Designing a minibinder against isopentenyl-diphosphate Delta-isomerase

The binder covered a surface of isopentenyl-diphosphate Delta-isomerase made up of a largely hydrophobic helical patch and neighboring strands and loops, which carried an arginine and an aspartate. All structures and binding outcomes here were computed, not measured.

Target sequence: MIEEVVLLDVQNQPAGTMDKALVHTEHTPLHLAFSCYIRNERGDILLTRRALSKVAWPGVWTNSVCGHPLPGESLQAAVSRRSQYELGLPVENITSLIGEFQYYATDASGIVENEFCPIFAAFTRQPPAPRGSEVMDFQWVKPEDLLSSVRTTPWAFSPWMVLQLGQITQKNLSLLG

Starting binder, 75 residues: MKKYFYLSDEDLKNFKKYLKQMVEEFKKELKTDDKELIKKYARELVVNFYFLYGLDDREELEKMVEEVAEEVLKQ

In the starting model, the binder's first two helices surrounded target Trp155. Helix 1 also reached target Arg49 and Leu52, while helix 2 met target Trp57, Ala108 and Pro159. Each trial altered the best design so far, called the baseline, and was compared with it.

Trial 1 made the replacement Y18W in helix 1, where binder Tyr18 rested against target Trp155 and Ala156. The variant outperformed the start in silico and became the baseline. Trp18 kept the same partners, so its larger ring system probably covered this nonpolar spot more fully.

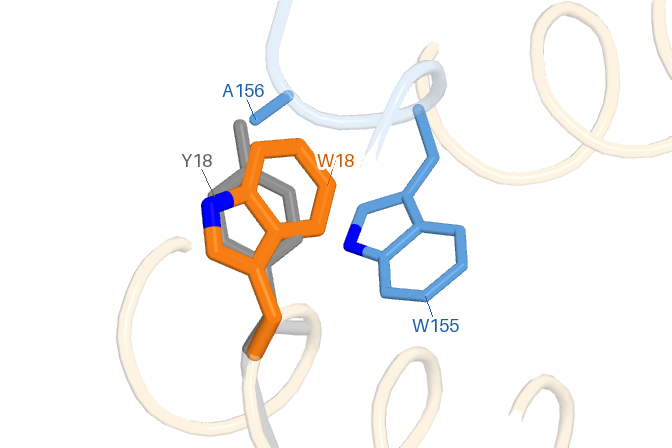
Y18W is shown beside target Trp155 and Ala156, with the old side chain gray, the new one orange and target residues blue. Each close-up shows one of several predicted models, with close polar atoms joined by dashes; some don't hold up in repeat predictions, and the text doesn't count them.

Trial 2 combined F5I+F15Q+N48K. Binder Phe5, in the opening loop, touched target Arg151, Pro154 and Val162, and Phe15 in helix 1 met target Trp155. Asn48 in helix 2 hydrogen-bonded to target Trp57 and lay against Pro159. The calculation strongly disfavored the combination, which was dropped. The variant could not be placed reliably on the target. Losing aromatic surface or burying a lysine could each have contributed.

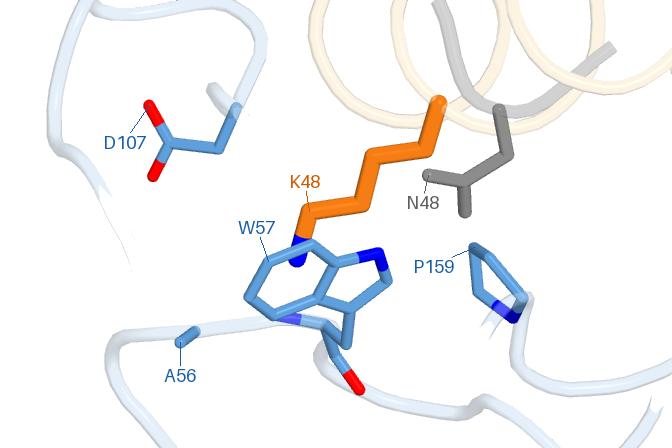
N48K is overlaid on the earlier design's pose, near target Ala56, Trp57, Asp107 and Pro159.

Trial 3 introduced D11P+L30A+L45Q. In helix 1, binder Asp11 touched target Trp155, while Leu30 had no consistent partner in this baseline. Leu45 in helix 2 grazed target Val60. Predicted binding was much weaker, and the baseline stood. No dependable bound arrangement emerged. Proline can disrupt a helix and leucines often hold helices together, so the binder's own fold may have suffered.

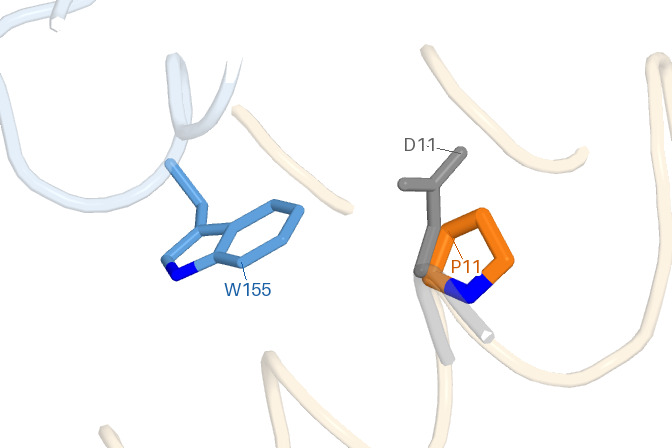
D11P is superimposed on the earlier design's pose, beside target Trp155.

Trial 4 tested Y6D+L30M+Y53F. Binder Tyr6 in the opening loop and Leu30 in helix 1 lacked stable target contacts, while Tyr53 in helix 2 leaned on target Trp155. This design was superior by the score, and all three replacements joined Y18W in the baseline. Phe53 now touched target Pro154 as well as Trp155, Met30 reached target Leu52, and binder Glu44 gained contact with target Ala108. Asp6 remained unengaged. Removing a hydroxyl may have suited the nonpolar patch, and flexible methionine may have improved reach, but their contributions could not be separated.

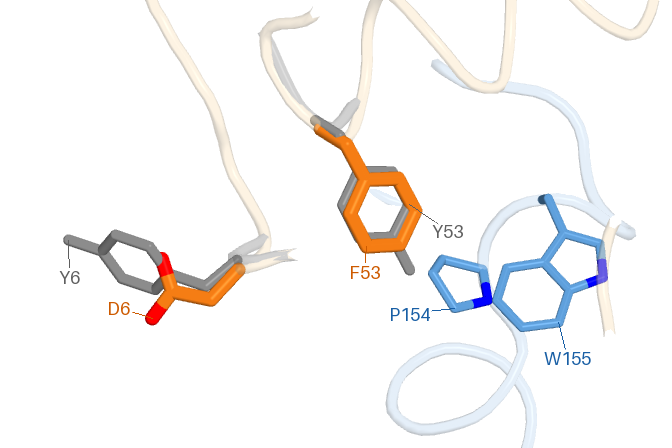
Y53F and Y6D are shown with target Pro154 and Trp155.

Trial 5 made F5H+M22L+E44D. Binder Phe5 lay against target Arg151, Pro154 and Val162, and Met22 in helix 1 brushed target Arg49 and Gly59. Glu44 in helix 2 touched target Ala108, close to the similarly charged Asp107. The variant underperformed by a wide margin in silico and was set aside. His5 held no stable contact, Leu22 remained marginal, and Asp44 lost Ala108 while staying near Asp107. Binder Tyr4 shifted from target Leu163 to Pro154 and Val162, binder Asp11 left target Trp155, and binder Asn48 moved its hydrogen bond from target Trp57 to the Phe157 backbone. Losing the hydrophobic phenylalanine plausibly contributed to this rearrangement, though it was not tested alone.

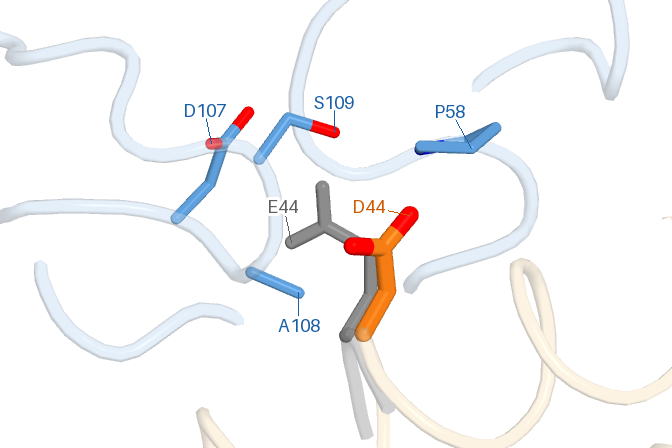
E44D is shown with target Pro58, Asp107, Ala108 and Ser109.

Trial 6 tried F51R in helix 2, where binder Phe51 covered target Pro159 and Leu163. Predicted binding was weaker, so phenylalanine stayed. Arg51 only skimmed Pro159, suggesting that a charged group was a poor substitute for a ring on this greasy surface. Binder Asn48 traded its hydrogen bond to target Trp57 for simple packing. Binder Phe26 and Glu44 also lost packing contacts, although binder Leu52 gained one with target Trp155.

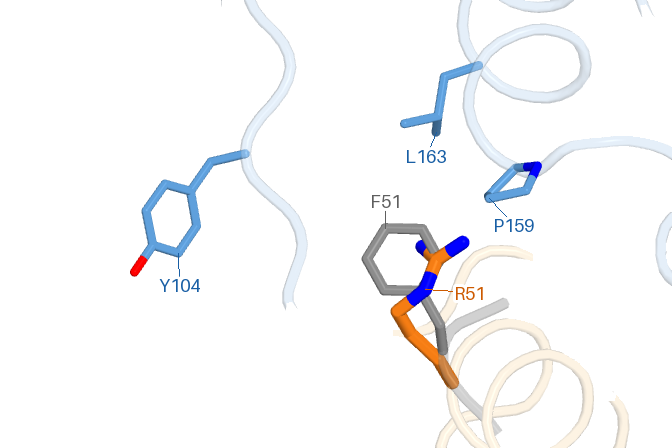
F51R appears beside target Tyr104, Pro159 and Leu163.

Trial 7 combined N14D+Y41F+V47H. Binder Asn14 in helix 1 touched target Trp155, while Tyr41 and Val47 in helix 2 met target Pro58 and Ala108, respectively. The result was about level by the score, and the baseline was kept. Asp14 retained its partner, Phe41 added target Leu52, and His47 hydrogen-bonded to the backbone of target Thr106 while touching Asp107 and Ala108. Binder Asn48 also settled against target Trp57. However, binder Phe26 and Met30 left target Leu52, and binder Glu44 left target Ala108, so gains and losses may have cancelled.

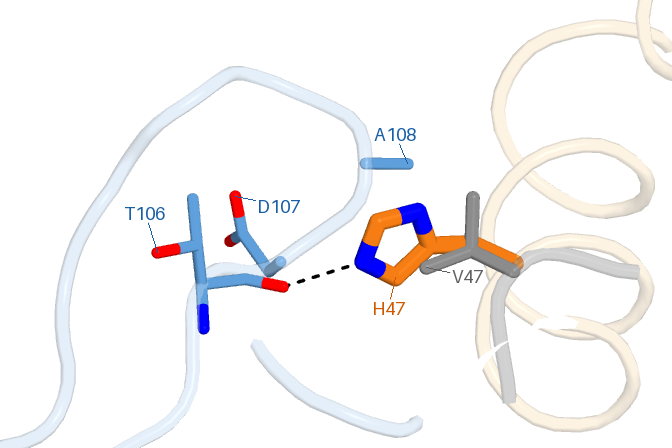
V47H is shown with target Thr106, Asp107 and Ala108.

Trial 8 made V47K alone, replacing the binder valine that sat against target Ala108. It was far inferior by the score and was discarded. The model gave no trustworthy placement. Although target Asp107 offered an opposite charge nearby, lysine may have been too long or too costly to remove from water here. Histidine had been accommodated alongside other replacements, so polarity alone seemed an unlikely explanation.

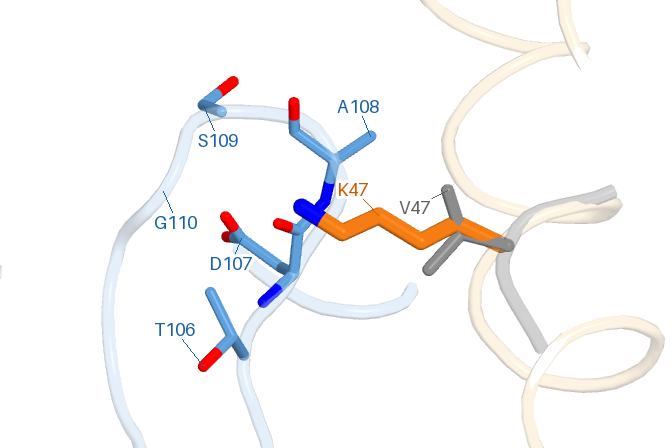
V47K is overlaid on the earlier design's pose, beside target Thr106, Asp107, Ala108, Ser109 and Gly110.

Trial 9 isolated N14D, at the helix 1 asparagine bordering target Trp155. Predicted binding was essentially unchanged, and Asn14 was retained. Aspartate made the same contact, suggesting that a side chain of similar shape could serve with or without a negative charge.

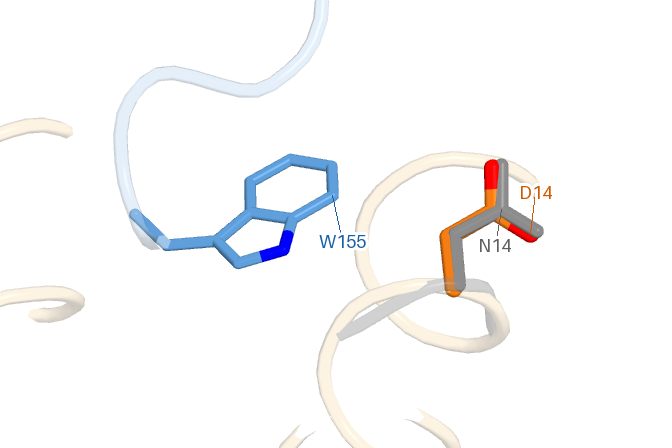
N14D appears next to target Trp155.

Trial 10 tested D11T, one helical turn earlier, where binder Asp11 also touched target Trp155. The calculation showed no real preference, leaving the baseline in place. Thr11 preserved the contact, which apparently did not depend on a carboxylate.

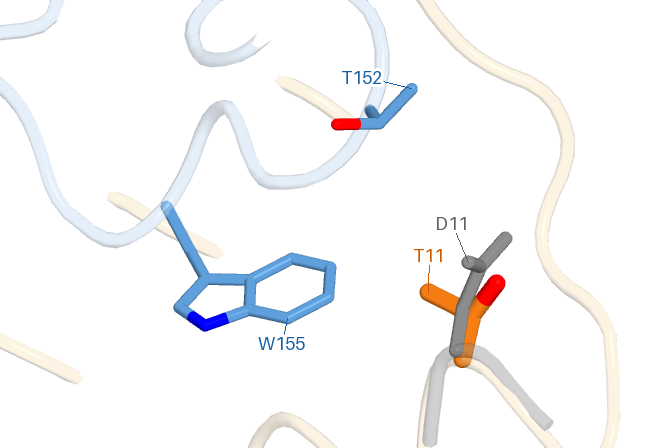
D11T is shown with target Thr152 and Trp155.

Trial 11 introduced D11A+F49E+F51Y. Binder Asp11 and Phe49, the latter in helix 2, both met target Trp155, while binder Phe51 covered target Pro159 and Leu163. The variant greatly underperformed in silico and was not kept. Its position on the target was uncertain. Exchanging a ring for a charge beside Trp155 was a plausible cause, although the alanine and the added hydroxyl could not be excluded.

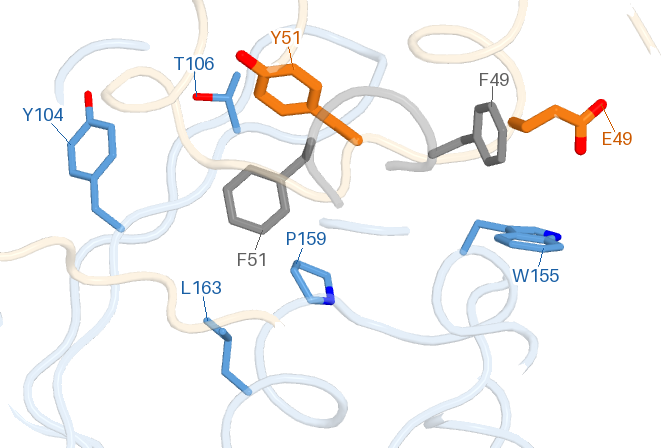
F51Y and F49E are shown with target Tyr104, Thr106, Trp155, Pro159 and Leu163.

Trial 12 made E29K+V47Y+N48Q. Binder Glu29 in helix 1 touched target Leu52, binder Val47 met target Ala108, and binder Asn48 engaged target Trp57 and Pro159. This set was heavily disfavored by the calculation, and the baseline held. There was no reliable complex to inspect. Larger side chains at adjacent positions might have crowded helix 2 against the target, and the effect of the charge reversal remained unknown.

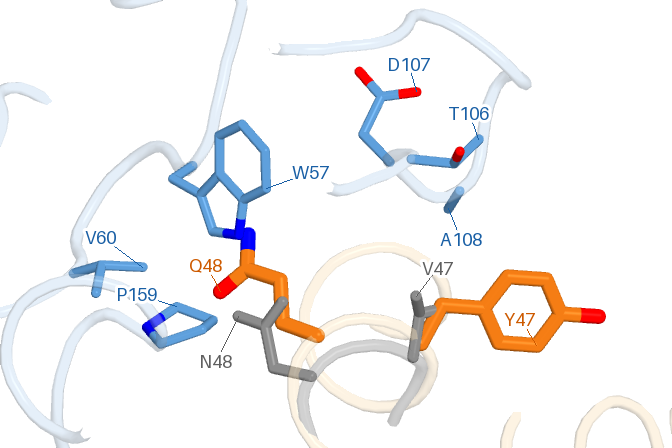
N48Q and V47Y are superimposed on the earlier design's pose, with target Trp57, Val60, Thr106, Asp107, Ala108 and Pro159.

Trial 13 tried K74S in helix 3, where binder Lys74 had no lasting contact with the target. The variant roughly matched the baseline in silico and was not adopted. Ser74 had no partner either, as expected for a position away from the interface.

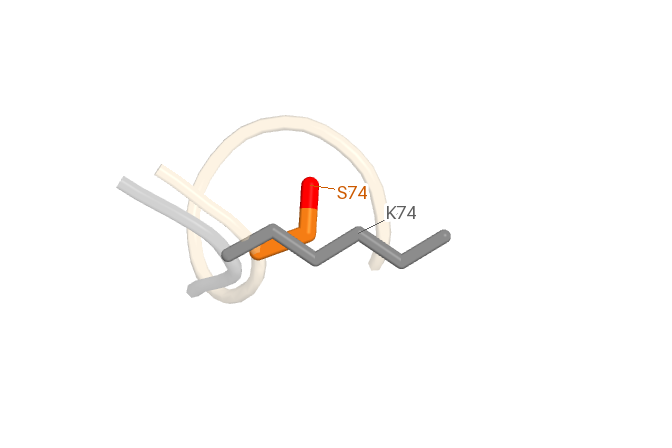
K74S is shown with no target residue near enough to draw.

Trial 14 tested N48W, replacing the binder asparagine that hydrogen-bonded to target Trp57 and touched Pro159. It was inferior by the score, so Asn48 stayed. Trp48 contacted target Trp57, Trp155, Pro159 and Val162 and hydrogen-bonded to the Phe157 backbone. Binder Met22, Tyr41 and Leu45 gained contacts too. Yet binder Phe5 lost target Val162, binder Phe26 lost target Leu52, and binder Phe51 lost target Pro159. The bulky ring probably made its own contacts at the expense of the surrounding fit and the Trp57 hydrogen bond.

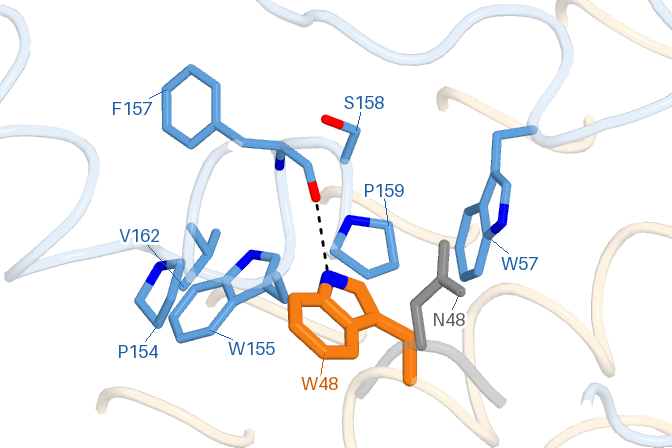
N48W appears among target Trp57, Pro154, Trp155, Phe157, Ser158, Pro159 and Val162.

Trial 15 combined D11H+E25S+E44D. Binder Asp11 touched target Trp155, Glu25 in helix 1 formed a salt bridge with target Arg49, and binder Glu44 met target Ala108 near Asp107. Predicted binding was far weaker, and nothing was carried forward. His11 kept its partner, but Ser25 had none, and Asp44 only brushed target Pro58 and Ala108. Binder Asn48 again switched its hydrogen bond from target Trp57 to the Phe157 backbone. The lost salt bridge was a likely cost. E44D was also suspect, since both variants containing it showed that switch, but neither isolated it.

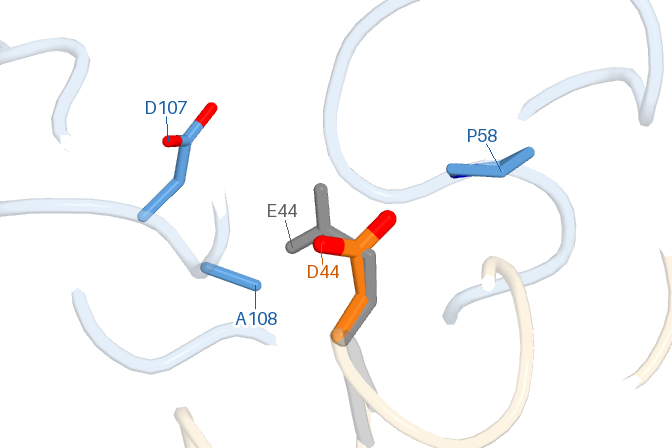
E44D is shown beside target Pro58, Asp107 and Ala108.

Trial 16 introduced E29R+Y41E+R43E. Binder Glu29 rested on target Leu52, while Tyr41 and Arg43 in helix 2 touched target Pro58 and Ala108, respectively. The calculation strongly disfavored the variant, and the baseline remained. No convincing binding geometry was found. Glu41 may have been a poor partner for proline, and Glu43 may have added repulsion near target Asp107, already close to binder Glu44.

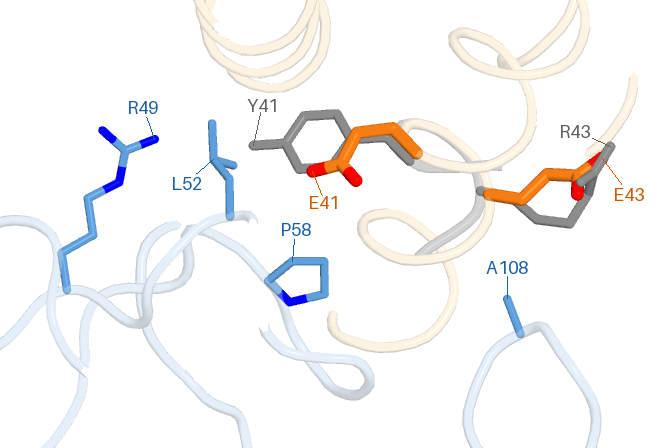
Y41E and R43E are overlaid on the earlier design's pose, with target Arg49, Leu52, Pro58 and Ala108.

Trial 17 made F5M+L52R+F53M. Binder Phe5 and, in helix 2, Leu52 and Phe53 converged on target Pro154, and between them also touched target Arg151, Trp155 and Val162. The design underperformed sharply in silico and was dropped. Its contacts could not be assigned with confidence. Removing two rings while adding a charge probably disrupted this hydrophobic cluster, though no single replacement could be blamed.

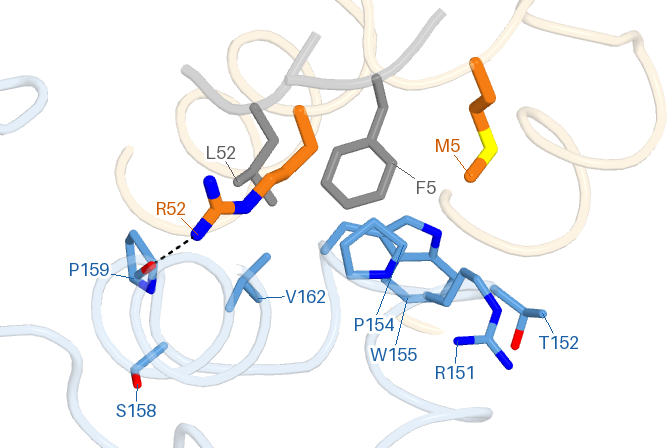
L52R and F5M are shown with target Arg151, Thr152, Pro154, Trp155, Ser158, Pro159 and Val162.

The best design overall came from trial 4 and carried Y6D+Y18W+L30M+Y53F. Its predicted binding was stronger than that of the start, and its interface was modelled with confidence.

Final binder: MKKYFDLSDEDLKNFKKWLKQMVEEFKKEMKTDDKELIKKYARELVVNFYFLFGLDDREELEKMVEEVAEEVLKQ

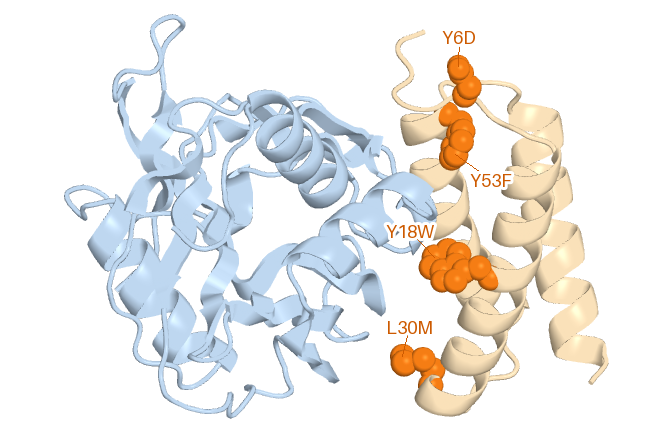
The final complex is shown with the target pale blue, the binder pale orange and side chains that differ from the start as orange spheres.

The predictions favored a binder that enclosed target Trp155 and Pro154 in hydrophobic, mostly aromatic side chains: Phe5, Phe15, Trp18, Phe49, Leu52 and Phe53, with Phe51 extending the cover to target Pro159 and Leu163. Single replacements gave the clearest evidence, favoring tryptophan over tyrosine at binder position 18, phenylalanine over arginine at 51, valine over lysine at 47, and a small asparagine, hydrogen-bonded to target Trp57, over tryptophan at 48. Combined replacements gave more tentative support to binder Glu25 opposite target Arg49, Met30 against target Leu52, a ring at 41 over target Pro58, and glutamate rather than aspartate at 44.

Binder positions 11, 14 and 74 tolerated the small polar replacements tested alone. The calculations argued against putting new charges on the nonpolar contacts, stripping away interface rings, adding bulk that displaced neighboring contacts and, less certainly, placing proline in helix 1.